# Reading a Mixed Surface: A Three-Helix Binder on a BFN Domain-Containing Protein

## The surface and the starting binder

The target is a BFN domain-containing protein from the FCB group of bacteria, and the surface covered here is mostly greasy, with charge at its edges. Its strands offer Tyr7, Trp22 and Ile33. Beside them lie a proline-rich loop (Pro11, Pro12, Ile15, His16) and a second loop running from Gly133 to Pro137. Helical residues, among them Ile150, Ile153, Ile166 and Met169, form a further oily patch, and Glu51 adds negative charge.

Target sequence: MIRLKVYDVGPPYPIHATPVLWLSDEQEERVLILMIGLAEAIAIKSQITEEDPPPSRPMTHDLLNSVFEHFNAEIQYILITELREEAYYIAEIHAELDGRSIIIDSRPTDAIALALRANAPIYAMEAVMDEAGKNMPPSSKAGEGEDEVIAAIEELQKEGVEKLVIEDMMETSEPEVQMDSNAPLETARKKLQTAIDDERYEDAARLRDEIKQMEQKA

The binder is a 67-residue minibinder with a short N-terminal loop and three helices. Helix 1 does most of the work: Phe11 and Met14 lie against target Tyr7 and Trp22, Glu7 pairs with target Lys134, and Lys21 and Lys25 pair with target Glu51. Helix 2 faces the helical patch, and helix 3 runs near the proline-rich loop and Met169.

Starting binder: QSLSPRELFLFLAMKLQNALKAYKKGEGSKEEIKSLMKAMAEVAKDNPELKKIAKEHFEYVIREIRQ

Predicted structure:
Amino acid sequence: MIRLKVYDVGPPYPIHATPVLWLSDEQEERVLILMIGLAEAIAIKSQITEEDPPPSRPMTHDLLNSVFEHFNAEIQYILITELREEAYYIAEIHAELDGRSIIIDSRPTDAIALALRANAPIYAMEAVMDEAGKNMPPSSKAGEGEDEVIAAIEELQKEGVEKLVIEDMMETSEPEVQMDSNAPLETARKKLQTAIDDERYEDAARLRDEIKQMEQKA
Amino acid sequence: QSLSPRELFLFLAMKLQNALKAYKKGEGSKEEIKSLMKAMAEVAKDNPELKKIAKEHFEYVIREIRQ
Repeated sequence: MIRLKVYDVGPPYPIHATPVLWLSDEQEERVLILMIGLAEAIAIKSQITEEDPPPSRPMTHDLLNSVFEHFNAEIQYILITELREEAYYIAEIHAELDGRSIIIDSRPTDAIALALRANAPIYAMEAVMDEAGKNMPPSSKAGEGEDEVIAAIEELQKEGVEKLVIEDMMETSEPEVQMDSNAPLETARKKLQTAIDDERYEDAARLRDEIKQMEQKA
Repeated sequence: QSLSPRELFLFLAMKLQNALKAYKKGEGSKEEIKSLMKAMAEVAKDNPELKKIAKEHFEYVIREIRQ
């Protein structure tokens, strides 16, 4: 069995990205990548960061952990045993009750959310890591992994195009309105004339009021 | 097994979000954010879907830096 840790949950944005759970080995050399739902992402992320306030009421996984505690079932570890149909992972919760071993079938996300609350170790079978494990980008620590990835990209960027695109976005995304106080006013005046020409008088009235406000700020 | 271009894009996006958070706390740098954005753009350069996502993401990051 290979011991894993929750590396991170993310990215939570852009709004069209499914949350991703990243499970690394302890050396951060390999990673399992699991697509998860928002509720599961919150349940796991809440246990690995202190930045968000805890909920005022117990969530599902808090309640689940309390049930184990109340009945004196000690969670020993969880184990990701299998990748089925190249699509989904199977996990087991290994617990002990009155000296007896209990194995509970679980989704990996539920088992992991529970393990984090119980401070139980997380494992995967070696076959799972061999089948589905990915190499972490070199130097996955903050700043170090990016440097080596950036160095590899800089070798490819000898053409210079990538650097120009990024710098243009950084510069052109500054509000032109703040640098040219007349640009929004001129745009609004053109819209007003278009609305009048199209006989859209309600739009024209709104635009006229906006122009008046802009002129008073000068 | 190496990360696919899409997996690497998502990994870098996660790092970029963390770098933005650190910057807003005064613990990071604009240079780190720029470097991650450059890496994401390179990974996305031949994929129109990823380029669109990256562009929208970068616009958000730039707005947050300017606050």

All structures and outcomes below are computed; none has been measured. Each step is compared with the incumbent, the best design so far.

## The N-terminal loop

The first step is a single swap in the loop, Leu3→Tyr. It scores far below the incumbent, which stays. Leu3 sits against target Lys134 and Pro137. Tyr3 reaches more of the target, adding Trp22, Ile33 and a hydrogen bond to the backbone of Asn135. Meanwhile the binder shifts, Gln1 loses its backbone hydrogen bonds with Asn135, and Glu7 leaves Ile33. The larger side chain probably disturbs its neighbours, though the contacts alone do not explain so large a drop.

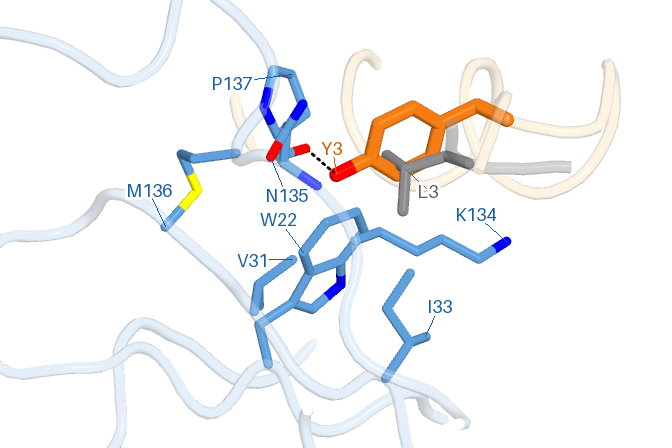
Leu3→Tyr, with the old side chain in gray, the new one in orange and target residues, including Trp22, Lys134 and Pro137, in blue. Only one of the repeated predictions is pictured each time, with dashes for its possible hydrogen bonds; the description keeps to bonds found in a majority of the models.

The next step joins Gln1→Ser/Glu31→Lys/Ser35→Lys, one swap in the loop and two in helix 2. The trio scores below the incumbent and is set aside. Gln1 holds the backbone of target Glu131 and Gly133; the shorter Ser1 keeps only its ties to Asn135. Ser35 loses its contact with target Ile150 on becoming Lys, while residue 31 has no steady contact either way. A charged side chain is a doubtful match for an isoleucine, but the three effects cannot be separated.

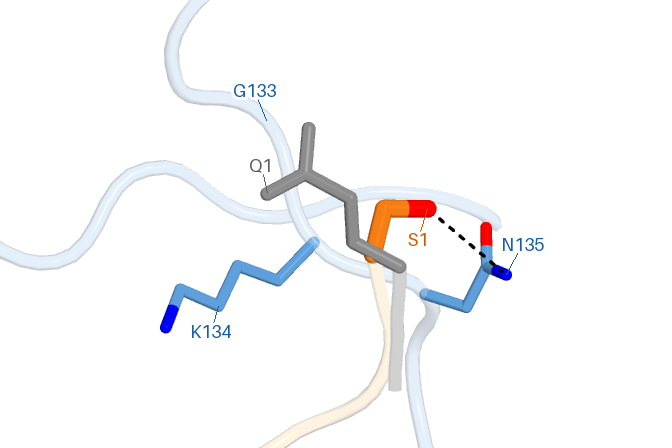
Gln1→Ser near target Gly133, Lys134 and Asn135, with the old binder laid onto the new pose.

## Helix 1 and its polar fringe

Leu8→Phe/Lys15→Gly/Arg66→Ala comes next, two swaps in helix 1 and one near the end of helix 3. The design is expected to be a much weaker binder, and the incumbent remains. All three positions lose their contacts: Leu8 with target Pro137, Lys15 its hydrogen bond to Tyr7, and Arg66 its hydrogen bond to the backbone of Ser173. Gly and Ala have no side chain able to replace those hydrogen bonds, but the blame cannot be divided.

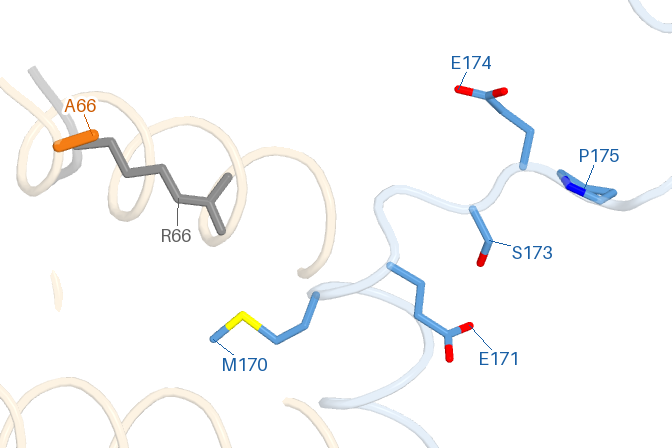
Arg66→Ala, with target residues Met170, Glu171, Ser173, Glu174 and Pro175 drawn.

Lys15→Asp then tests one of those positions alone. It too scores far below the incumbent, so Lys15 is kept. Asp15 only grazes target Tyr7 where Lys15 hydrogen-bonds to it, and Met14 next door also loses its packing on that tyrosine. The shorter, oppositely charged side chain seems unable to stand in for lysine, even though Leu3 gains a contact with Trp22.

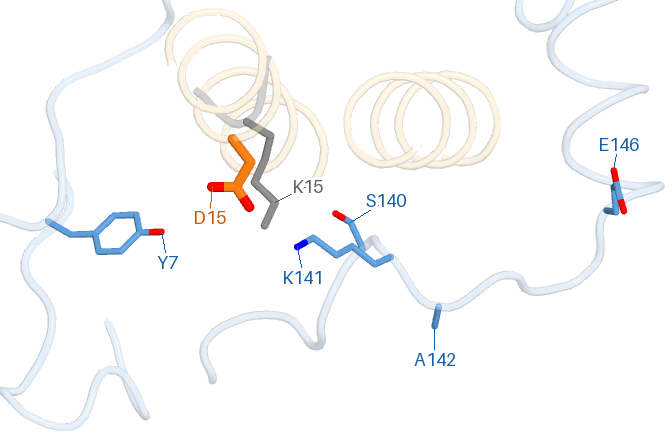
Lys15→Asp, with target residues Tyr7, Ser140, Lys141, Ala142 and Glu146 drawn.

Ser2→Ala/Met14→His/Glu42→Asp spans the loop, helix 1 and helix 2. This combination scores below the incumbent and goes no further. Met14 rests on target Tyr7, Asp8, Gly10, Pro11 and Trp22. His14 gains hydrogen bonds to Asp8 and Trp22 but gives up Tyr7. Asp42, one carbon shorter than Glu42, no longer reaches Ile153, and Ala2 touches only Lys134, lightly. New polar contacts may not repay the lost greasy ones, though no single swap can be held responsible.

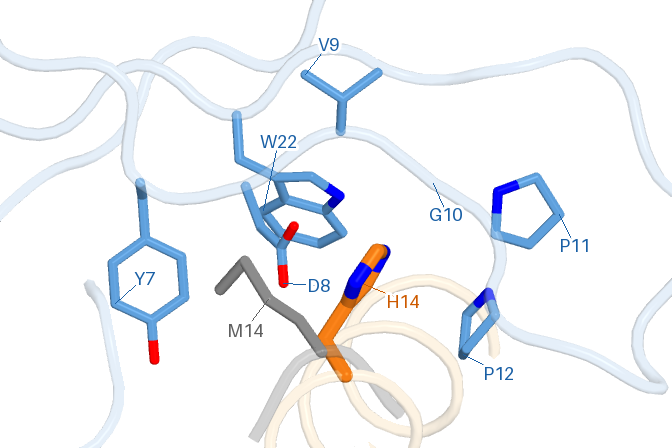
Met14→His against target Tyr7, Asp8, Gly10, Pro11, Pro12 and Trp22.

## The Lys134 contact and the end of helix 3

Glu7→Arg changes one helix 1 residue that touches target Ile33 and forms a salt bridge with Lys134. The outcome is a large drop, and Glu7 stays. Arg7 still lies on Ile33, but the salt bridge is gone, and two positive charges now share this corner. That repulsion is the likely reason. The binder also shifts, costing Met14 its contact with Tyr7 and Asn18 its hydrogen bond to Asp8.

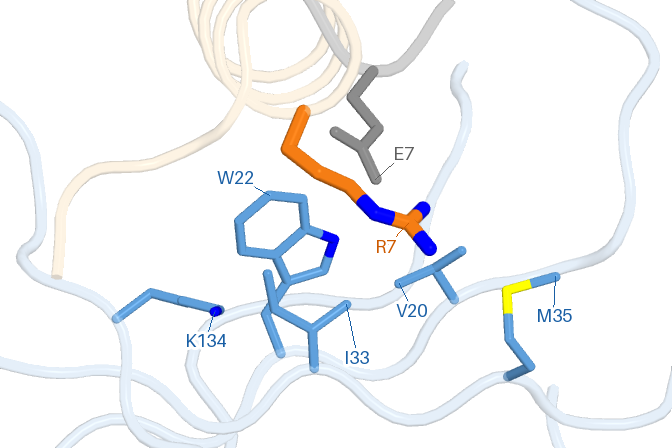
Glu7→Arg, with target residues Val20, Trp22, Ile33, Met35 and Lys134 drawn.

At the far end of helix 3, Arg66→Tyr is tried alone. It is expected to be a weaker binder than the incumbent, which is retained. As with Ala66 earlier, the hydrogen bond to the backbone of target Ser173 disappears, and Tyr66 finds no steady partner. Arginine's long, polar side chain appears better suited to this spot than an aromatic one.

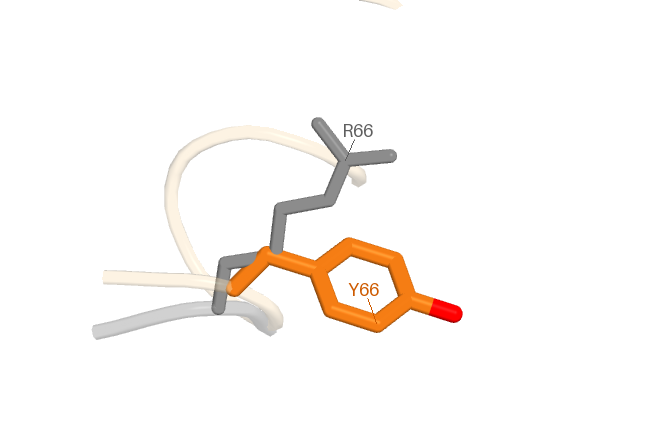
Arg66→Tyr, with the old binder laid onto the new pose and no target residue close enough to be drawn.

Glu7→Gln returns to the Lys134 contact with a side chain of similar size but no charge. It scores below the incumbent, though not by the large margin seen with Arg7. Gln7 keeps Ile33 and loses the salt bridge. Together the two swaps suggest that negative charge matters here: removing it costs something, and reversing it costs more.

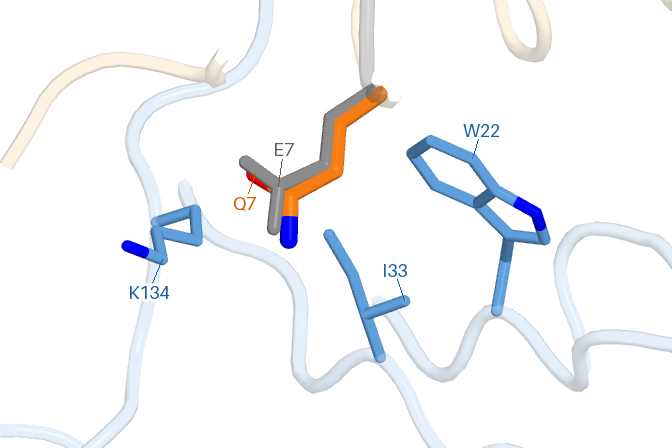
Glu7→Gln near target Trp22, Ile33 and Lys134, with the old binder laid onto the new pose.

## The aromatic patch and the His16 loop

Phe11→Tyr/Ser35→Tyr/Phe58→Ala places one swap in each helix. The result is a weaker predicted binder, and the incumbent holds. Phe11 packs on target Tyr7, Trp22, Met136 and Pro137; Tyr11 keeps all but Met136. Tyr35 trades Ile150 for Ile153, and residue 58 has no steady contact before or after. Tyrosine's added hydroxyl may suit this greasy site poorly, but the lost salt bridge between Lys25 and Glu51 could matter as much.

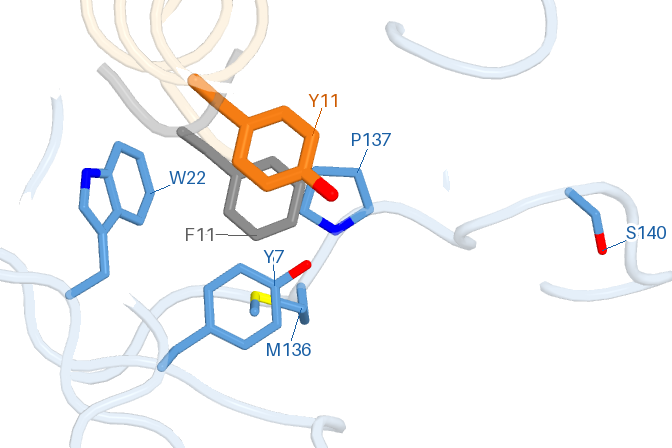
Phe11→Tyr against target Tyr7, Trp22, Met136, Pro137 and Ser140.

Ser2→Asn/Ile53→Gln/His57→Asp puts polar side chains in the loop and at two helix 3 positions. It scores above the incumbent and replaces it. Asn2 now hydrogen-bonds to target Asn135, which Ser2 barely touched. Asp57 hydrogen-bonds to and packs on target His16, where His57 only grazed Pro14. Gln53 merely brushes Ile15 and His16. Polar partners for Asn135 and His16 are a plausible source of the gain, but the swaps arrive together, and the shifted pose also brings Leu10 onto Trp22 and binder Ile33 onto Met169.

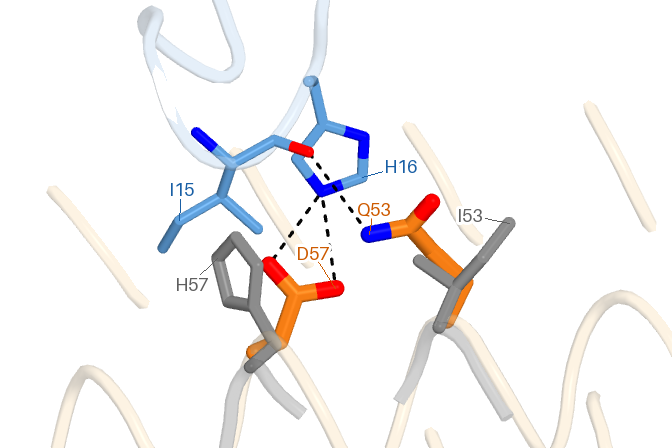
His57→Asp and Ile53→Gln beside target Ile15 and His16, with the old binder laid onto the new pose.

## The greasy face of helix 1 and its neighbour Tyr60

Leu10→Ala/Phe11→Leu/Met14→Lys alters three neighbours on helix 1 that meet target Pro11, Trp22 and Tyr7. The outcome is far below the new incumbent, which stands. The model no longer places this binder with confidence, so its new contacts cannot be read. Trimming two greasy side chains and charging a third plausibly strips the helix of its grip, without showing which loss weighs most.

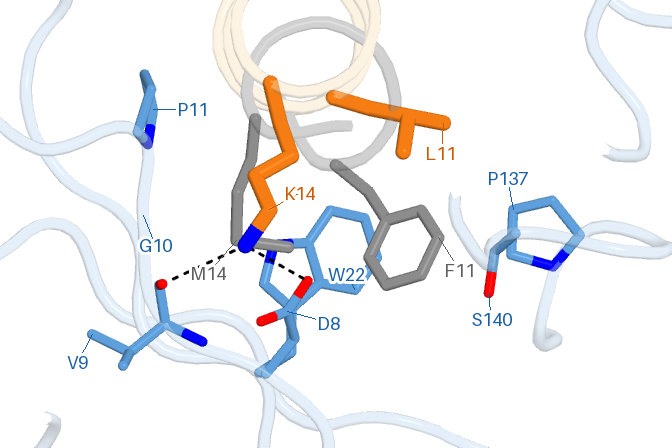
Met14→Lys and Phe11→Leu, with target residues Asp8, Val9, Gly10, Pro11, Trp22, Pro137 and Ser140 drawn.

Tyr60→Asp is a lone swap on helix 3. It scores below the incumbent and is not kept. Tyr60 packs on target Ile15, whereas Asp60 barely touches Pro14. A small charged group is a poor partner for isoleucine, which likely accounts for part of the loss. The shift also undoes the contacts of Leu10 with Trp22 and of binder Ile33 with Met169.

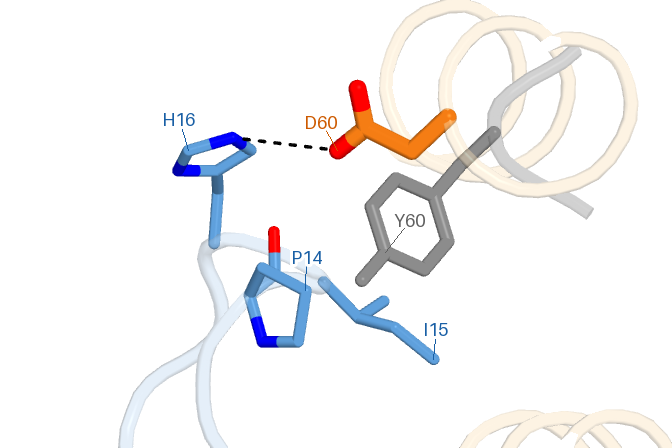
Tyr60→Asp near target Pro14, Ile15 and His16.

Phe9→Glu/Met14→Tyr/Glu42→Asp combines two helix 1 swaps with one in helix 2. It is expected to be a much weaker binder, leaving the incumbent in place. Tyr14 gains Pro12, Val20 and hydrogen bonds to the backbone of Gly10 and Val20, yet loses Tyr7. Lys15 loses its hydrogen bond to Tyr7 as well. Residues 9 and 42 have little contact before or after. Tyr14's bulk may push the helix out of register with Tyr7, but the bundle leaves this open.

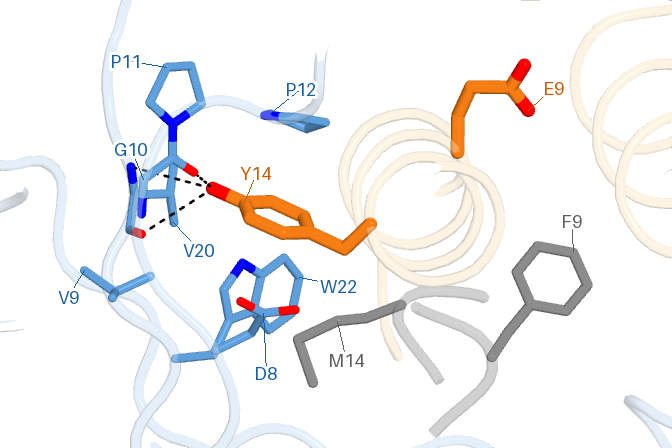
Met14→Tyr and Phe9→Glu, with target residues Asp8, Val9, Gly10, Pro11, Pro12, Val20 and Trp22 drawn.

## The Pro12 and Ile15 edge

Gln17→Phe changes a helix 1 residue resting on target Pro12. It scores above the incumbent and becomes the new one. Phe17 keeps Pro12 and adds Ile15, a sensible match of greasy surfaces. The gain comes despite lost contacts at Met169 from Lys30 and Lys34.

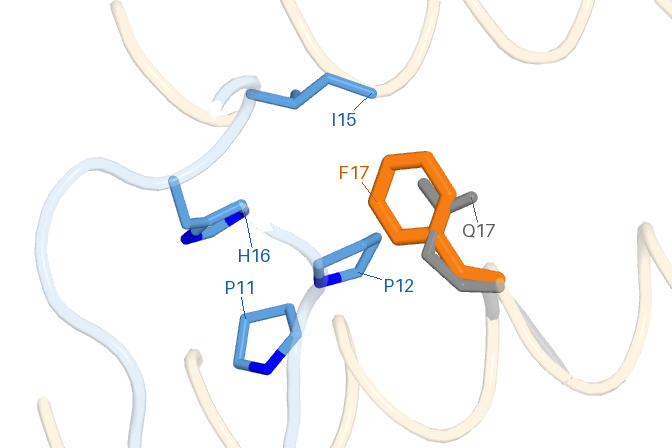
Gln17→Phe by target Pro11, Pro12, Ile15 and His16, with the old binder laid onto the new pose.

Asn2→Ser/Phe17→Met/Gln53→Ile revisits three positions already changed. The design falls far below the incumbent, which survives. Ser2 loses the hydrogen bond to Asn135; Met17 leaves Pro12 and Ile15 for Tyr13; and Ile53 gives up a hydrogen bond to the backbone of Ile15 along with its packing on His16. Each loss fits the drop, but their shares are unknown.

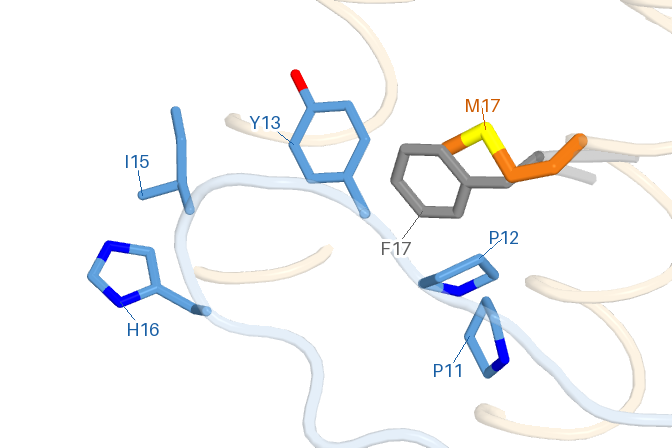
Phe17→Met, with target residues Pro11, Pro12, Tyr13, Ile15 and His16 drawn.

The overall best is therefore the design carrying Ser2→Asn, Gln17→Phe, Ile53→Gln and His57→Asp. It is expected to be a far stronger binder than the start, and its modelled interface is confident.

Final binder: QNLSPRELFLFLAMKLFNALKAYKKGEGSKEEIKSLMKAMAEVAKDNPELKKQAKEDFEYVIREIRQ

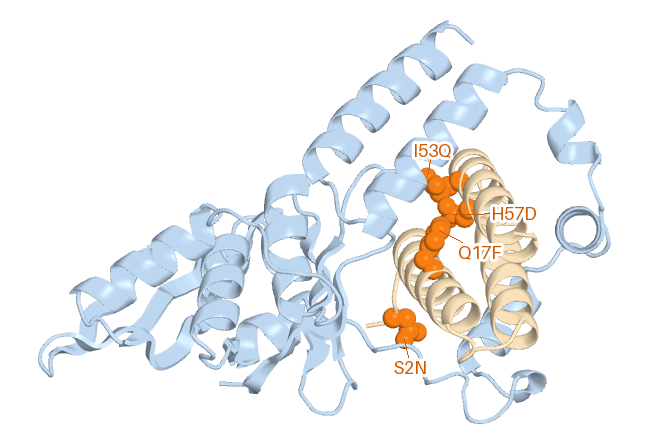
The whole final complex, with the target in pale blue, the binder in pale orange and the side chains that differ from the start as orange spheres.

## What this target wants from a binder

The predictions favor a greasy helix 1 face: Leu10, Phe11 and Met14 against Tyr7, Pro11 and Trp22. Every replacement tried there scores lower, though always in company. Phe17 extends that face over Pro12 and Ile15, and its gain is the clearest, since it was swapped alone. Tyr60 also favors Ile15, and Asp there does worse.

Around this core, charge and polarity need to be placed precisely. Position 7 wants a negative side chain for Lys134; neutral is worse and positive much worse. Position 15 favors Lys, which hydrogen-bonds to Tyr7, and position 66 favors Arg, which reaches a backbone at the end of the site. Asn2, Gln53 and Asp57 appear to suit Asn135, Ile15's backbone and His16, but they were only tested in groups.

The predictions advise against a bulkier residue at Leu3, acid at positions 15 or 60, and positive charge facing Lys134. They also caution against counting contacts: Tyr3 and Tyr14 both gain some, in designs that score far lower.